Designing a minibinder against a HipA N-terminal subdomain 1 domain-containing protein

The target is a HipA N-terminal subdomain 1 domain-containing protein from Gammaproteobacteria.

Target sequence: MARKVAVWLYDKPAGTLSEEKTGFAFCYLADYTGRAISLSMPVRSEPYLSEELHPFFKGLAPEGWLRKRYAEIQKIDDKDLFGLLMQNGNDLLGAVVLKEIT

Starting binder sequence: MSYYLRRFVQLGNRFISKYEETGKADPKLYKELYEVIKKAKKSTSDEEARAFFKRLIKIYKKYVKSKDEIYVLRFLYNAQKAIELIEELAQ

A model of the two together, with the target as the first chain:
């Protein structure tokens, strides 16, 4: 089953990040008027599709020894970067928050 | 770079190094770093730096309440990235 999270930036909902069968998609909300989440992902209506998680989202996750420690404590596969971001979405870098979609 | 931003970088790197060495958060160093972060936040107008400091403060408070090690890890990670940002801004 595909996994999906709401992406919030500076306390405003900005879009949706989803895991697809063959990659990932990020799509801004249709009425979003805030800042772009990244200079490489300007605000637009069309989704951003990619085979790998976009570098902006990859950059939100810890690397190296710290990633391994997160994975150990939370019992997550350390290769499952999307899952690590979902589990820790409230305490990620900067102004970005990932929230579960009910 | 302001005095409190430099202190944050110094204490932050020390906290991270000590955790990597021992596998534990030094409670005195953690609290001292938290106190410096509050001052560092007030000493910068950079929006991204302020967001990091706000989050670090929130994570420390969650740790104090719960003593859950995940909040130490989240703090370490956000501190690493805040240090990188501050060093980039100083160039």

Every structure and binding outcome described here is predicted by computation, not measured.

Q: Round 1 makes K62Q/E69N/Q80D in binder helices 3 and 4. What happens?

A: The set is computed to be unfavorable and is dropped. Binder K62 and E69 give up salt bridges to target D91 and R69, respectively, and position 80 stops grazing target W65 and L66. No single mutation can be blamed.

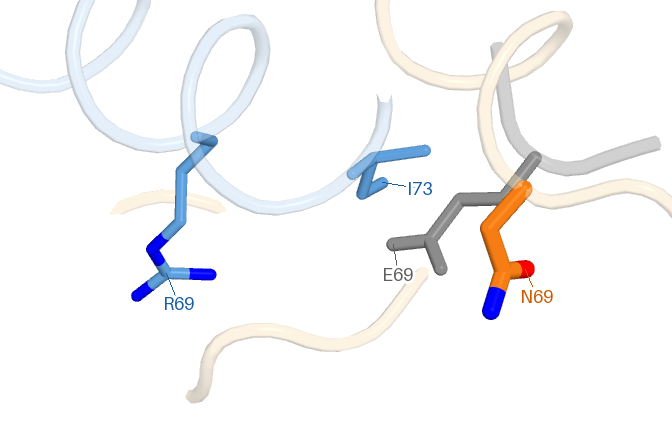
E69N beside target R69 and I73, with the old side chain gray, the new one orange and target residues blue. Dashes in these pictures mark polar contacts in a single prediction; some don't hold up in repeat predictions, and the text doesn't count them.

Q: How does E20K, in helix 1, fare in round 2?

A: It is computed to be favorable and is kept. Glutamate packs against and hydrogen-bonds to target W65, while lysine retains only the packing. The contacts do not explain the gain.

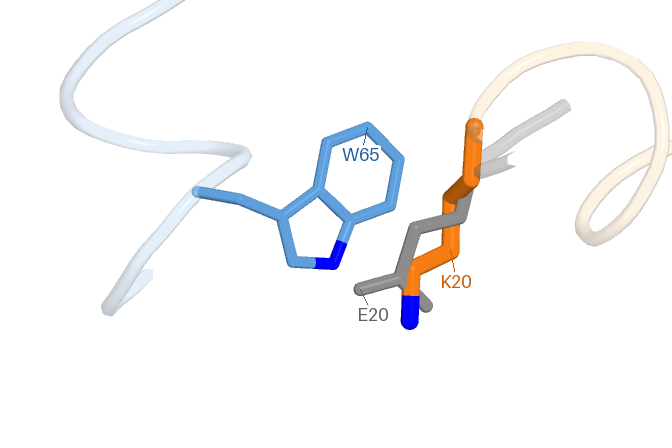
E20K next to target W65.

Q: Round 3 brings R74M/Y77L/N78L to helix 4. What is the effect?

A: The combination is computed to be strongly unfavorable and is discarded. M74 lacks arginine's salt bridge to target D91 and hydrogen bonds to target Q87 and N88. L77 still meets target P62 and L66 but, having no hydroxyl, loses tyrosine's hydrogen bonds to the target backbone at L60 and A61. L78 gains packing against target L93. Together, the nonpolar replacements may leave target polar groups without partners.

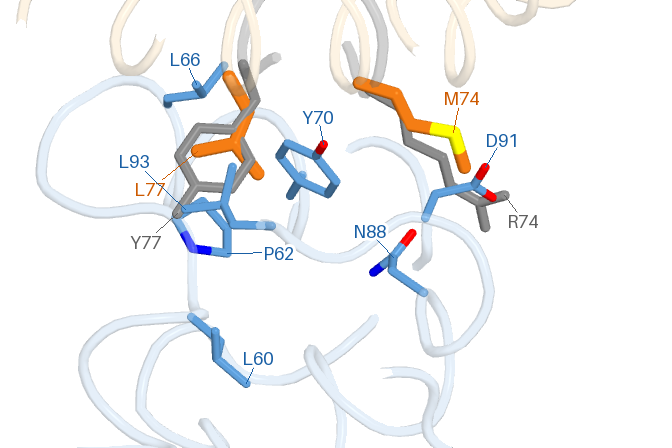
Y77L and R74M among target L60, P62, L66, Y70, N88, D91 and L93.

Q: What does R55N, in helix 3, do in round 4?

A: Computed to be strongly favorable, it joins E20K in the best design so far. Both side chains hydrogen-bond to the backbone of target L92 and G94. Nearby, binder A51 now meets target G94, and binder E47 engages target Y10 and R35. A shorter, uncharged residue may let the helix settle against these loops.

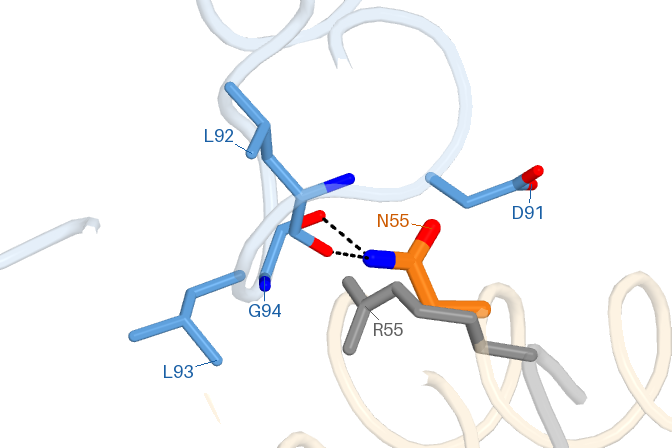
R55N alongside target D91, L92, L93 and G94.

Q: Round 5 tries A51K, one helical turn away. What follows?

A: This mutation is computed to be strongly unfavorable, so alanine stays. Alanine rests against target G94 and A95. Lysine loses the A95 contact and forms a salt bridge with target D11, while binder K54 loses its own bridge to that residue and binder N55 its hydrogen bond to target G94. The spot probably has too little room for a long, charged side chain.

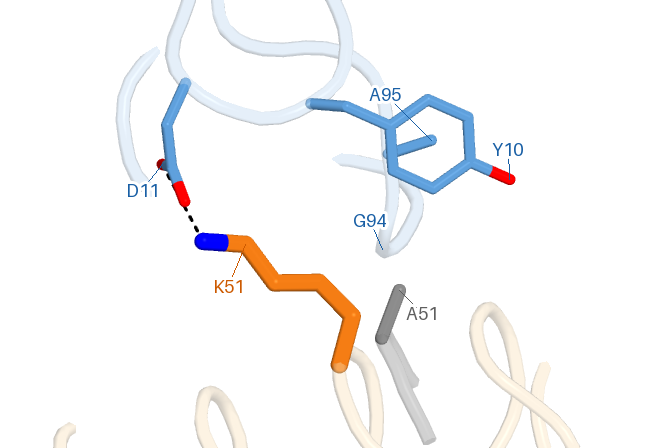
A51K with target Y10, D11, G94 and A95.

Q: Round 6 tests K28A/L76I/Y77H across helices 2 and 4. How does it compare?

A: The trio is computed to be favorable and is carried forward. Position 28 has no lasting target contact either way. I76 packs against target W65 and L66, where leucine only brushes W65. H77 loses tyrosine's hydrogen bonds but keeps a ring against target A61, P62, L66 and L93. Improved packing may help, though no mutation is tested alone.

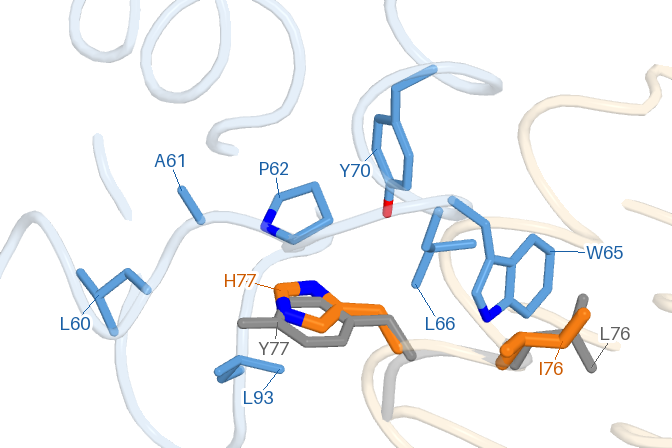
Y77H and L76I amid target L60, A61, P62, W65, L66, Y70 and L93.

Q: What comes of I16K, in helix 1, in round 7?

A: It is computed to be neutral and is not adopted. Lysine lies against target W65, which isoleucine hardly reaches, but the added contact brings no evident benefit.

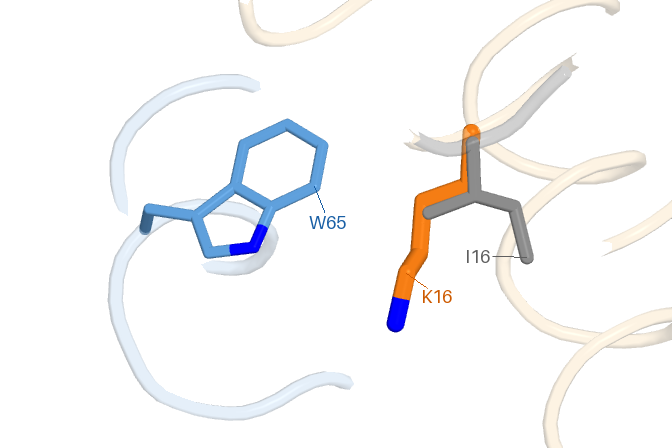
I16K near target W65.

Q: Round 8 introduces I59K/K62M/E69D in helices 3 and 4. What is the result?

A: Together they are computed to be strongly unfavorable and are rejected. K59 adds a salt bridge to the packing that isoleucine makes with target D91, while M62 loses hold of that residue. The shorter D69 only skims target R69 and I73, forfeiting a salt bridge. Binder E47 and A51 also lose contacts, suggesting that helix 3 shifts.

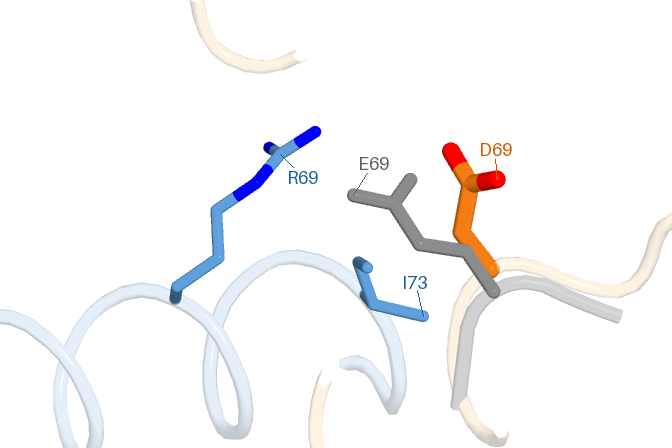
E69D facing target R69 and I73.

Q: How does R74D, in helix 4, turn out in round 9?

A: The charge reversal is computed to be unfavorable, and arginine remains. Aspartate gains a hydrogen bond to target Y70 but loses arginine's packing, its hydrogen bond to target N88 and its salt bridge to target D91. It also sets a negative charge beside D91, which likely repels it.

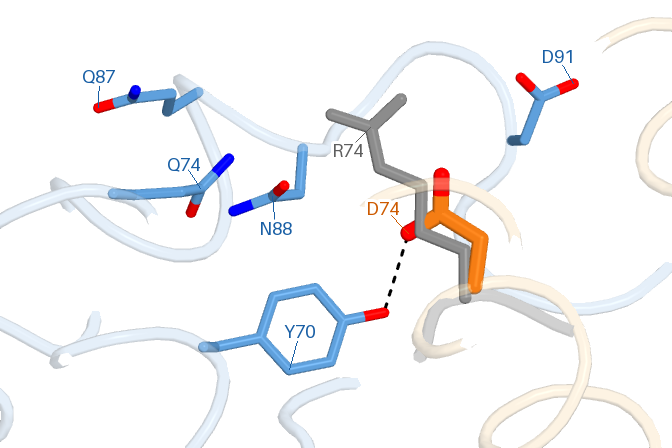
R74D surrounded by target Y70, Q74, Q87, N88 and D91.

Q: Round 10 applies E47I/K62I/E69L to helices 3 and 4. What happens?

A: The effect is computed to be negligible, and the best design so far stands. Salt bridges to target R35, D91 and R69 vanish, while I47 maintains packing against target Y10. These bridges appear dispensable here, so their loss alone may not explain rounds 1 and 8.

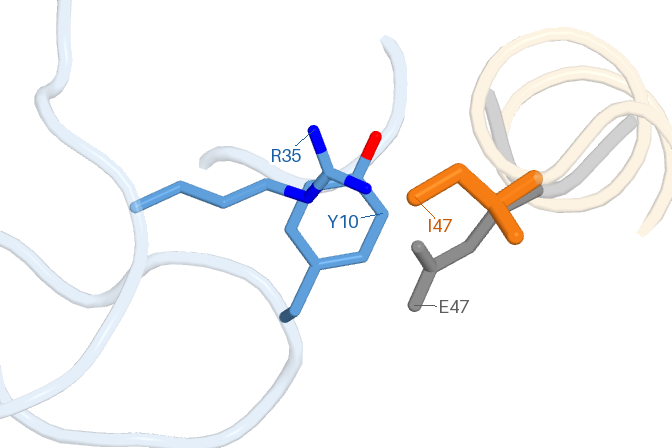
E47I beside target Y10 and R35.

Q: What about E47D in round 11?

A: It is computed to be neutral, so E47 stays. Though shorter, aspartate preserves both the packing against target Y10 and the salt bridge with target R35.

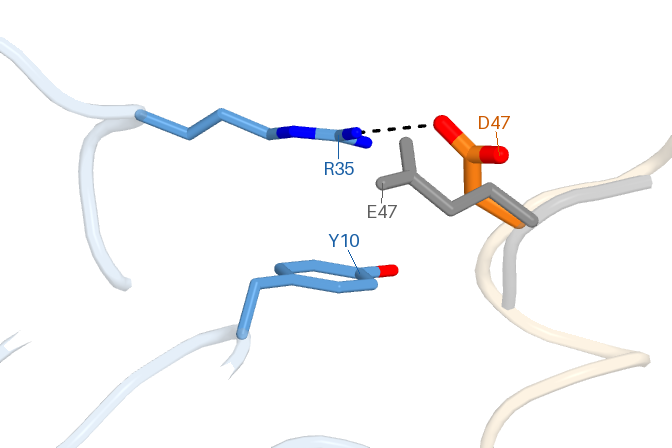
E47D with target Y10 and R35.

Q: Round 12 restores a starting residue through K20E. How does it fare?

A: The reversal is computed to make little difference, and K20 is retained. Glutamate regains its hydrogen bond to target W65, and both residues pack there. Lysine's advantage in round 2 may depend on the rest of the binder, which has since changed.

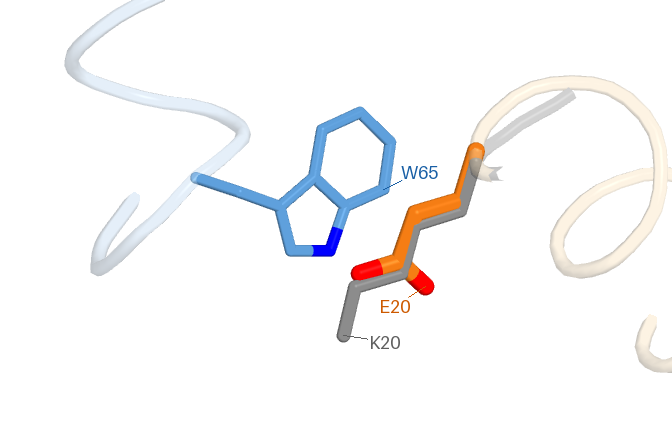
K20E alongside target W65.

Q: In round 13, what does N55L do to the design?

A: The swap is computed to be neutral and is set aside. Hydrogen bonds to the backbone of target L92 and G94 give way to packing against target D91, L93 and G94. The gain in round 4 therefore probably owes more to removing arginine's length or charge than to asparagine's polarity.

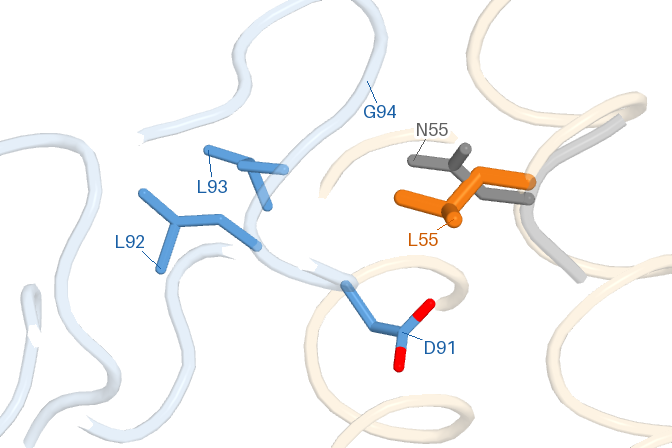
N55L next to target D91, L92, L93 and G94.

Q: Round 14 makes E47L. What is the outcome?

A: It is computed to be neither favorable nor unfavorable, leaving E47 in place. Leucine keeps the contact with target Y10 but cannot form a salt bridge with target R35, again suggesting that this charge pair adds little.

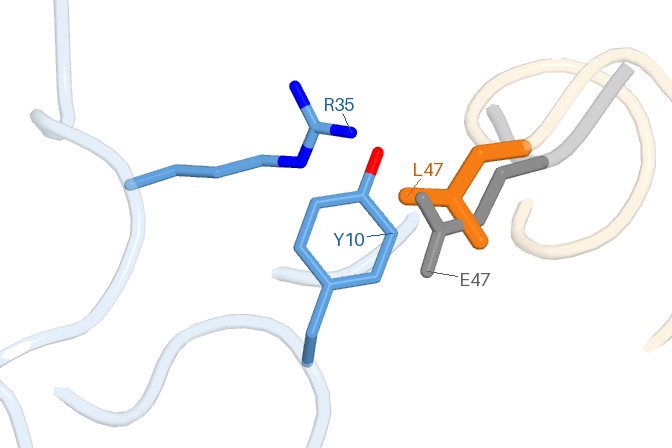
E47L near target Y10 and R35.

Q: How does R74L compare in round 15?

A: Leucine is computed to be unfavorable and is not kept. Like arginine, it packs against target Y70, N88 and D91, but the hydrogen bonds and salt bridge disappear. Since leucine adds no repelling charge, this result and round 9 together suggest that arginine's polar contacts matter in themselves.

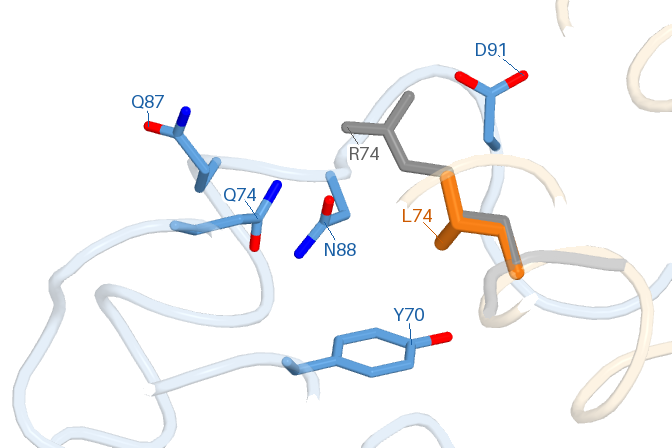
R74L among target Y70, Q74, Q87, N88 and D91.

Q: Round 16 puts A51V in helix 3. What results?

A: The mutation is computed to be about neutral, and alanine is retained. Valine also sits against target G94 and A95, although binder K54, N55 and N78 lose polar contacts. The site seems to accept modest nonpolar bulk far more readily than lysine.

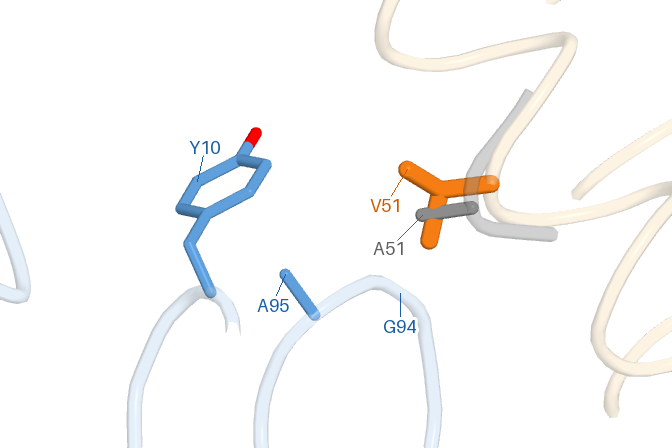
A51V beside target Y10, G94 and A95.

The best design overall comes from round 6 and carries E20K/K28A/R55N/L76I/Y77H. It is computed to be strongly favorable relative to the start, with a confidently predicted interface.

Final binder sequence: MSYYLRRFVQLGNRFISKYKETGKADPALYKELYEVIKKAKKSTSDEEARAFFKNLIKIYKKYVKSKDEIYVLRFIHNAQKAIELIEELAQ

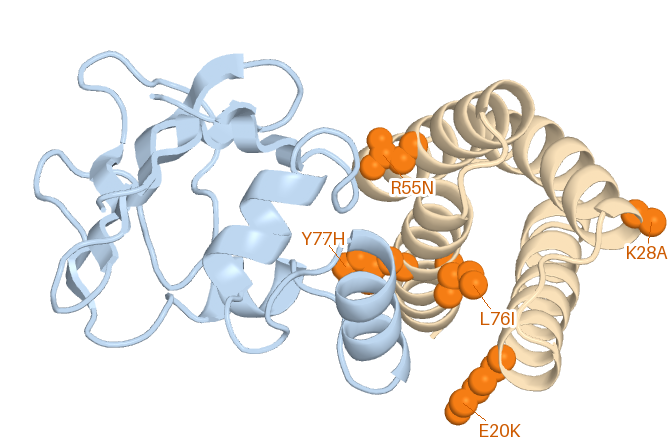
The whole final complex, with the target pale blue, the binder pale orange and side chains that differ from the start as orange spheres.

The predictions favor an interface carried by binder helices 3 and 4. On helix 4, they favor arginine at 74, reaching target N88 and D91, over aspartate or leucine. Nonpolar I70, L73 and I76 cover the target helix bearing W65, L66 and Y70. A ring at binder position 77, against target P62 and L93, also appears suitable, although positions 76 and 77 change only in combinations.

On helix 3, the predictions favor alanine or valine at 51 and a medium-sized, uncharged residue such as asparagine or leucine at 55, both facing the target loop around G94. They argue against lysine at 51 and arginine at 55. Binder positions 16, 20 and 47 tolerate the alternatives tried in the final design, and an added contact or salt bridge does not by itself improve predicted binding.